Biochemist: The target is a toxin from Acidobacteriota, or possibly one domain of it: MAKYIITAQAEKDIDEILIYIATDNLDAALVFNNRLTDLFEMLADNTQAGRERPELKEELRSFPEDNYLIFYRLWGGKVAIVRVLYAARDLDELFA

The starting minibinder is: MKDLKKYIKKYYEKHGLKFMDDEFMDKLADDDFFDEVVAAAKLEDEGLENPTEEQIKKAKEKLKKDPGDPLYQKARRRRKVLESHYDMVKAANQ

Modelled complex:
């Protein structure tokens, strides 16, 4: 049984990021895919590791990875990865 | 799961497929063969070196029942990246 889930929107976020990186550097995209996977497993084992983000949405947490933020929450006792977004992005409208 | 790339590469090379050529990409896009490759890689990651065809077949059926398996999800993301890159390179050469 999986230690975490990835929402449909987070899957789209990840796909777009990986494809963007791969346009410039295929190997970098593949490395990033591995790093994200390891990070999601770490968050599943350490649910409190991310910064609480109540200014964006209740029960939301974020964790940084390179120039990106991993947004997650607890759902049914498991970590749900809800968004993966470029860190410099204006976040207020995305979590309205 | 550290060695997923290594085991996947090993399995394609075992079948005579050169990374990212047309034949490799055709096989990558074949869902049944893709599932076979991931199942084989999963068995080797779990410590079973050189799994048999029967062991791989059994693991493949188990994998299909768990689309949320992290290794399977990681491999599917890898496939999408490789396919996108291949399409970009192919378009640039036209």
């Amino acid at each position: 049984m999986a230690k975490y889930i990835i929402t449909a929107q987070a899957e789209k976020d990840i796909d777009e990021i990986l494809i963007y990186i791969a346009t410039d550097n295929l190997d970098a995209a593949l490395v990033f895919n591995n790093r994200l996977t390891d990070l999601f497993e770490m968050l599943a084992d350490n649910t409190q590791a991310g910064r609480e983000r109540p200014e964006l949405k209740e029960e939301l947490r974020s964790f940084p990875e390179d120039n990106y933020l991993i947004f997650y929450r607890l759902w049914g006792g498991k970590v749900a990865i809800v968004r993966v977004l470029y860190a410099a992005r204006d976040l207020d409208e995305l979590f309205a | 799961m550290k060695d997923l790339k290594k085991y996947i590469k090993k399995y394609y090379e075992k079948h005579g497929l050169k990374f990212m050529d047309d034949e490799f990409m055709d096989k990558l896009a074949d869902d049944d063969f893709f599932d076979e490759v991931v199942a084989a890689a999963k068995l080797e990651d779990e410590g079973l070196e050189n799994p048999t065809e029967e062991q791989i077949k059994k693991a493949k059926e188990k994998l299909k029942k768990d689309p949320g398996d992290p290794l399977y999800q990681k491999a599917r993301r890898r496939r999408k990246v490789l396919e996108s890159h291949y399409d970009m390179v192919k378009a640039a050469n036209q």

Structural biologist: All structures and binding effects here are computed rather than measured.

Biochemist: Does p.Ser84Thr give the binder better predicted affinity?

Structural biologist: No, about equal. In the binder's fifth helix, Ser84 rests against target Ile19, whereas threonine meets target Ala22. The extra methyl seems to trade one small contact for another, and the starting design remains the parent.

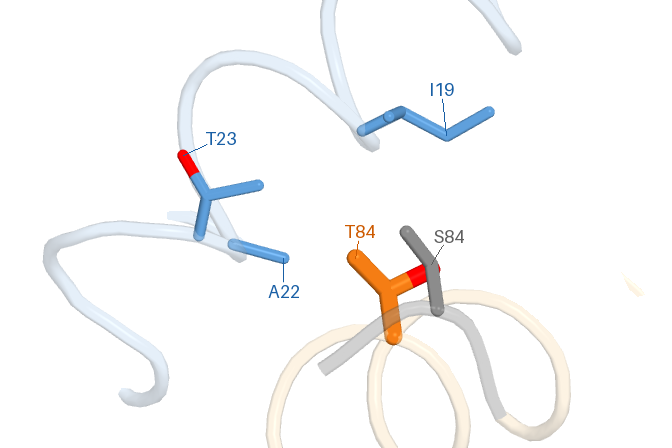
Binder p.Ser84Thr near target Ile19, Ala22 and Thr23, with the old side chain gray, the new one orange and target residues blue. Here and below, any dashes link polar atoms that lie close in one sampled model; the discussion ignores those that don't recur across predictions.

Biochemist: How would you categorise p.Arg77Gln with p.Leu82Ala and p.Met88Thr?

Structural biologist: Strongly affinity-reducing, by prediction, with no reliable placement on the target. In the parent, Arg77 hydrogen-bonds to target Asn33 and Thr37, Leu82 covers target Leu26 and Leu30, and Met88 meets target Thr23. All three side chains shrink, so the blame cannot be divided.

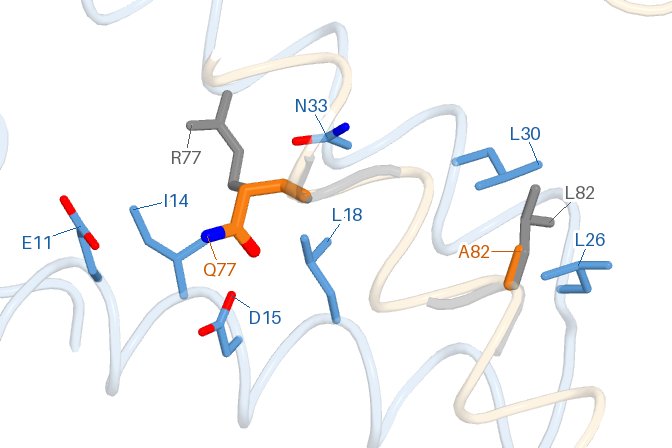
Binder p.Arg77Gln and p.Leu82Ala, overlaid on the parent's pose, near target Leu18, Leu26, Leu30 and Asn33.

Biochemist: Is combining p.Lys74Glu, p.Arg78Met and p.Ser84Ala bad news for modelled binding?

Structural biologist: No, very good news, and this variant becomes the parent. Glu74 keeps lysine's contacts and adds a hydrogen bond to target Thr37. Met78 settles against target Leu30, which arginine only grazed, and Ala84 stays on target Ile19. Nonpolar side chains plausibly suit those greasy partners, though no substitution is isolated here.

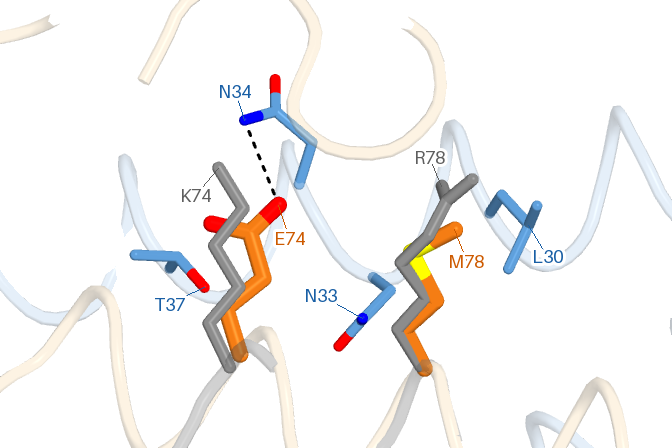
Binder p.Lys74Glu and p.Arg78Met beside target Leu30, Asn33, Asn34 and Thr37.

Biochemist: Before I order p.Gln73Trp, is it expected to hurt binding?

Structural biologist: Yes, predicted binding suffers. Gln73 only brushes target Tyr4 and Ile6, while tryptophan lies against target Ile6 and Glu11. The added contact doesn't explain the loss; perhaps the ring fits awkwardly beside a carboxylate.

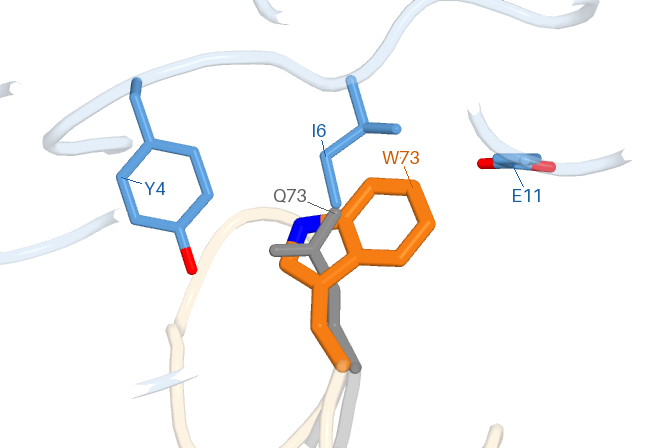
Binder p.Gln73Trp with target Tyr4, Ile6 and Glu11.

Biochemist: Does p.Glu74Asp improve on the parent's predicted affinity?

Structural biologist: No, it is poorer. Aspartate still hydrogen-bonds to target Asn33 but loses both bonding and packing with target Asn34 and Thr37. The charge is unchanged, so the shorter reach probably matters.

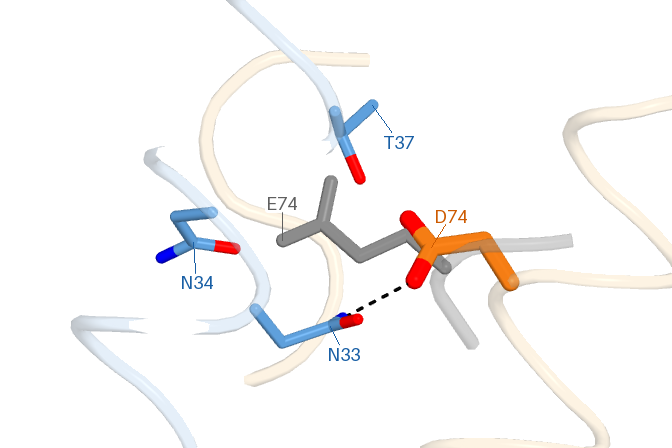
Binder p.Glu74Asp facing target Asn33, Asn34 and Thr37.

Biochemist: Which category fits p.Gln73Glu, p.Arg77Ala and p.Lys80Pro together?

Structural biologist: Sharply affinity-reducing in the prediction, which finds no convincing pose. Arg77's hydrogen-bonding group goes, as does the lysine that pairs with target Asp15. Proline may also distort the helix, and Glu73 adds charge near target Glu11. Any of these could contribute.

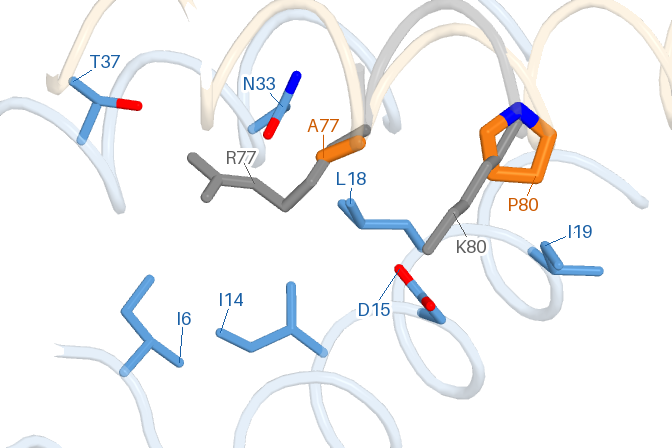
Binder p.Arg77Ala and p.Lys80Pro, superposed on the parent's pose, near target Asp15, Leu18, Asn33 and Thr37.

Biochemist: Are p.Gln73Met, p.Glu74Lys and p.Arg77Ala together bad news?

Structural biologist: Yes, predicted binding is far weaker, again without a trustworthy pose. Alanine cannot span target Leu18, Asn33 and Thr37 as arginine does. That makes binder position 77 a recurring suspect, although two other residues change with it.

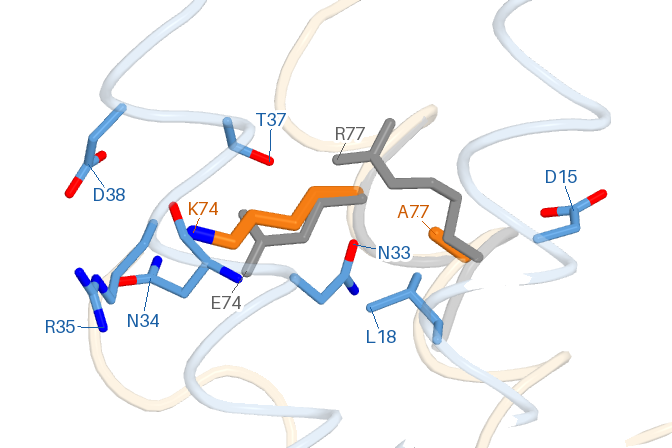
Binder p.Arg77Ala and p.Glu74Lys, placed in the parent's pose, near target Leu18, Asn33, Asn34 and Thr37.

Biochemist: Would p.Gly68Met with p.Pro70Ile and p.Glu74Gln hurt?

Structural biologist: Yes, modelled binding declines. Binder loop residue 68 stays peripheral, Ile70 keeps target Tyr4 but loses target Glu41, and Gln74 gives up the hydrogen bond to target Thr37 and the packing on target Asn34. These losses may add up.

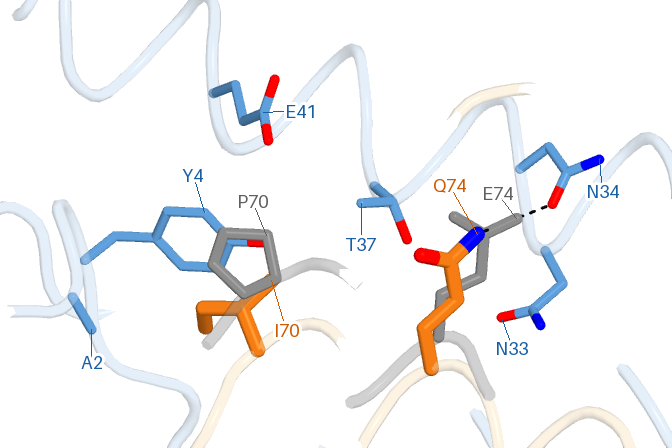
Binder p.Glu74Gln and p.Pro70Ile with target Tyr4, Asn34, Thr37 and Glu41.

Biochemist: Do p.Lys2Glu, p.Arg77His and p.Leu82Ile jointly raise predicted affinity?

Structural biologist: No, it is much poorer, and the binder's placement is uncertain. The parent's Lys2 hardly reaches the target, and its Leu82 leans on target Leu26. Histidine is probably too short to reproduce Arg77's hydrogen bonds, but its share of the loss is unresolved.

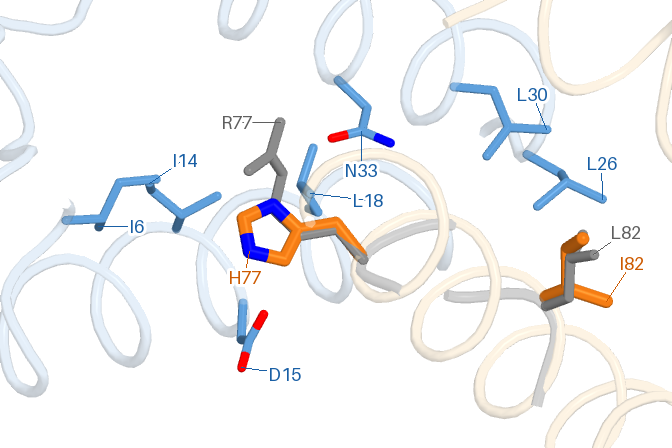
Binder p.Arg77His and p.Leu82Ile, overlaid on the parent's pose, near target Leu18, Leu26 and Asn33.

Biochemist: How do you classify p.Glu74Lys alone?

Structural biologist: Affinity-neutral, as predicted, so the parent stays. Lysine loses the hydrogen bond to target Thr37 but still packs against it and target Asn34. Length apparently matters more than charge here. This reversion also suggests that the earlier gain owes more to binder Met78, Ala84 or both.

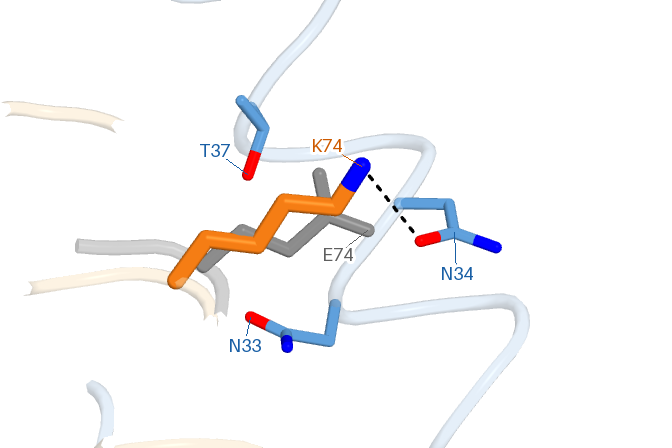
Binder p.Glu74Lys beside target Asn33, Asn34 and Thr37.

Biochemist: Is the set p.Lys2Leu, p.Gln73Asp and p.Glu74Pro bad news?

Structural biologist: Yes, very bad for predicted binding. Leu2 remains marginal, but Asp73 brings a negative charge close to target Glu11, and Pro74 cannot make the side-chain hydrogen bonds to target Asn34 and Thr37. Repulsion and lost bonding are both plausible causes.

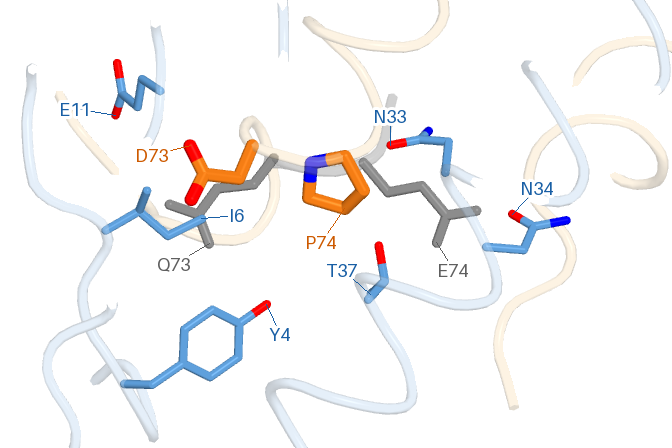
Binder p.Glu74Pro and p.Gln73Asp near target Glu11, Asn33, Asn34 and Thr37.

Biochemist: Before p.Arg77Phe goes on the order sheet, does it hurt?

Structural biologist: Yes, computed binding suffers badly. The ring packs against target Ile14 and Leu18, but arginine's hydrogen bonds to target Asn33 and Thr37 vanish. This single substitution suggests that hydrophobic contact cannot replace the polar tip.

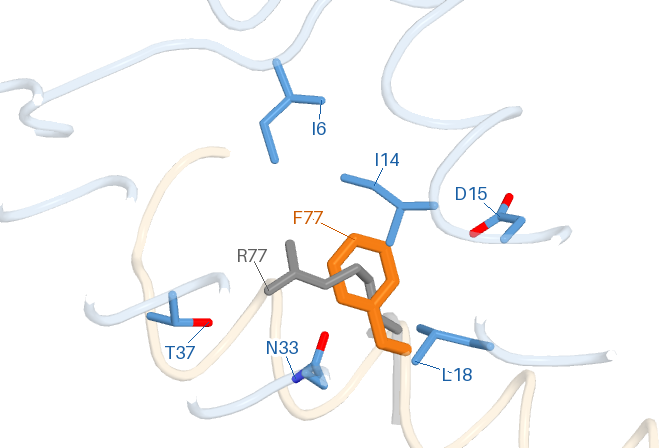
Binder p.Arg77Phe among target Ile14, Leu18, Asn33 and Thr37.

Biochemist: Do p.Met1Thr, p.Glu74Tyr and p.His85Met together give better predicted affinity?

Structural biologist: No, far poorer, with no dependable pose to inspect. In the parent, Met1 and Glu74 both hydrogen-bond to target Asn34, and His85 sits against target Leu26. This variant cannot show which change matters most.

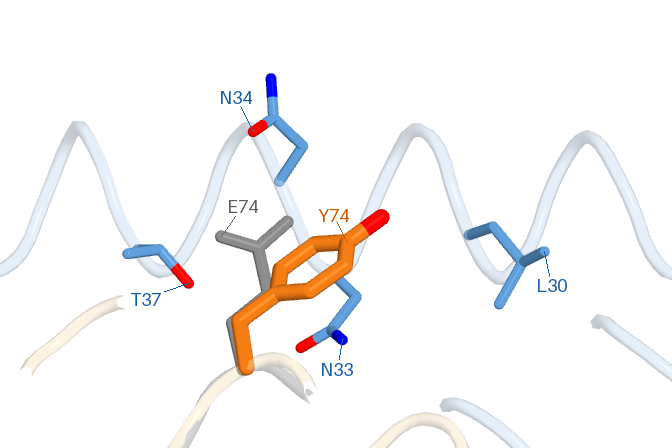
Binder p.Glu74Tyr near target Leu30, Asn33, Asn34 and Thr37.

Biochemist: And the category for p.His85Tyr?

Structural biologist: Predicted to be affinity-enhancing, so it is carried forward as the new parent. Both rings lie against target Leu26, so no new partner explains the gain. Tyrosine's larger aromatic face may simply cover the leucine better.

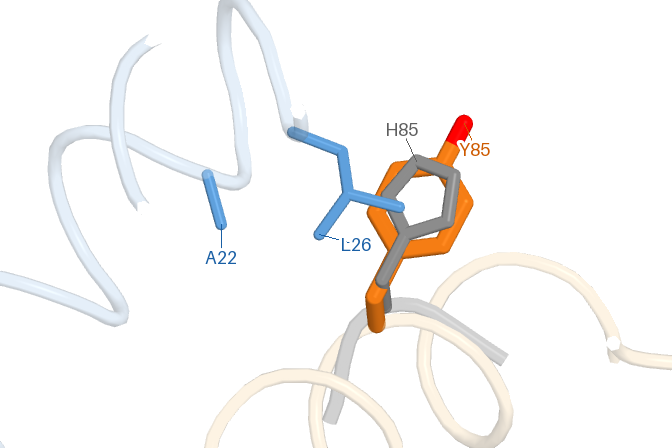
Binder p.His85Tyr beside target Ala22 and Leu26.

Biochemist: Is it bad news to combine p.Gly68Glu, p.Glu74Lys and p.Lys80Tyr?

Structural biologist: Yes, predicted binding weakens. Glu68 only skims the target, and Lys74 lacks glutamate's hydrogen bonds to target Asn34 and Thr37. Tyr80 swaps the salt bridge with target Asp15 for packing there and on target Ile19. Since Lys74 alone is neutral in the previous parent, the lost salt bridge is a reasonable, unproven suspect.

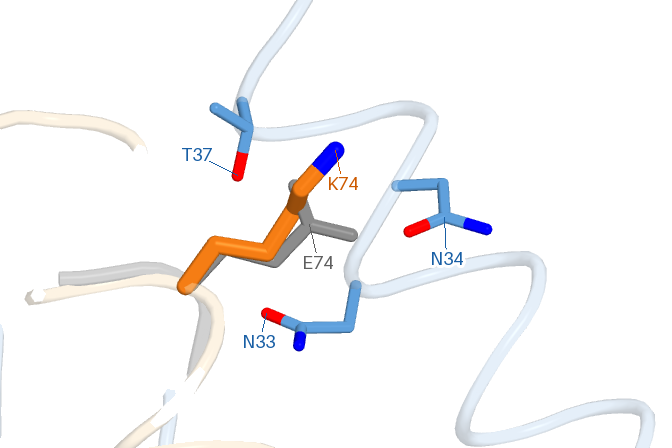
Binder p.Glu74Lys facing target Asn33, Asn34 and Thr37.

Biochemist: Would p.Glu74Tyr hurt on its own?

Structural biologist: Yes, modelled binding drops steeply. Tyrosine still hydrogen-bonds to target Asn34, but loses target Thr37 entirely, along with the backbone bond to target Asn33. A rigid ring seems unable to lie where glutamate or lysine does.

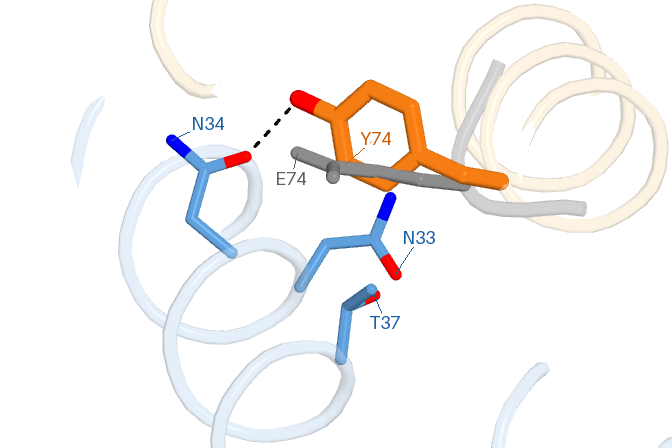
Binder p.Glu74Tyr with target Asn33, Asn34 and Thr37.

Biochemist: Does p.Asp66Ile with p.Glu74Gln and p.Leu82Tyr beat the parent's predicted affinity?

Structural biologist: No, it falls far short. Ile66 loses aspartate's hydrogen bond to the backbone of target Met1, and Gln74 loses the one to target Thr37. Tyr82 reaches target Leu30 as well as Leu26, apparently without compensating. Their individual effects remain unknown.

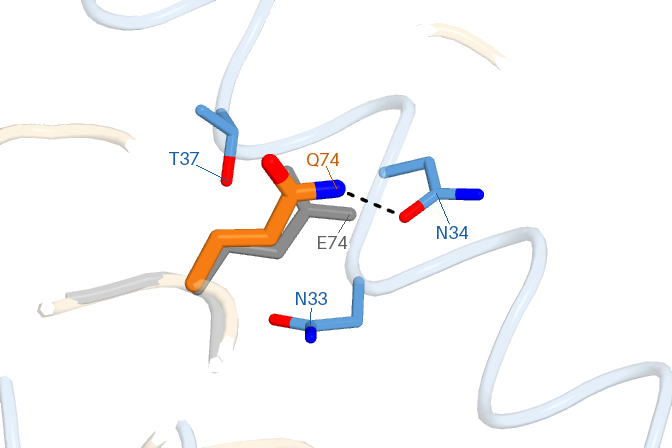
Binder p.Glu74Gln beside target Asn33, Asn34 and Thr37.

Biochemist: How would you categorise p.Pro70Met?

Structural biologist: Affinity-reducing, by prediction. Methionine keeps proline's contacts with target Tyr4 and Glu41 and adds target Lys3, so contacts don't account for it. Proline's rigidity may help hold this part of the binder's helix.

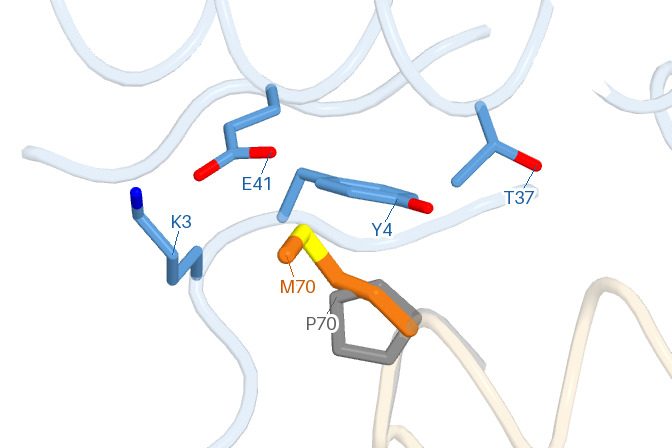
Binder p.Pro70Met near target Lys3, Tyr4, Thr37 and Glu41.

Biochemist: Which design comes out best overall?

Structural biologist: The one carrying p.Lys74Glu, p.Arg78Met, p.Ser84Ala and p.His85Tyr. It is predicted to bind far better than the starting design, with a confidently modelled interface: MKDLKKYIKKYYEKHGLKFMDDEFMDKLADDDFFDEVVAAAKLEDEGLENPTEEQIKKAKEKLKKDPGDPLYQEARRMRKVLEAYYDMVKAANQ

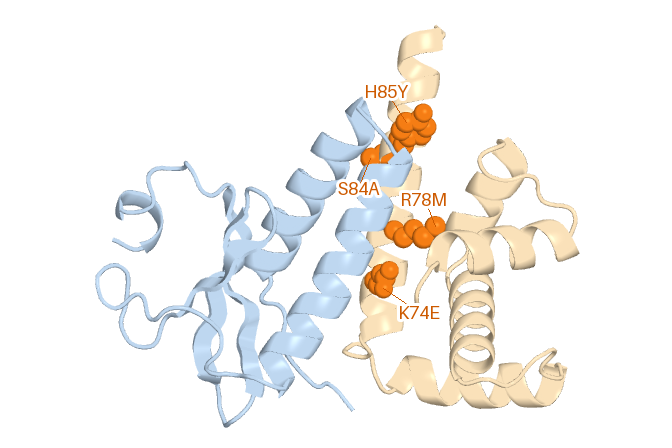
The final complex, with the target pale blue, the binder pale orange and side chains that differ from the start as orange spheres.

Biochemist: What does this target want from a binder?

Structural biologist: The predictions favor a helix with both polar and nonpolar contacts. Binder position 77 wants arginine, reaching target Asn33 and Thr37. Position 74 wants a long, flexible side chain, glutamate or lysine, lying against target Asn34 and Thr37.

Further along, binder Met78, Val81, Leu82, Ala84 and Tyr85 cover the target's hydrophobic Leu18, Ile19, Leu26 and Leu30, with tyrosine preferred over histidine at 85. Keep binder Pro70 and, on less direct evidence, Lys80 opposite target Asp15 and Asp66 by the target's N-terminus.

The predictions argue against replacing binder Arg77, putting aspartate or tyrosine at 74, or placing tryptophan at 73. Proline within the contact stretch at 74 or 80 and negative charge near target Glu11 also look risky, though they appear only in combinations.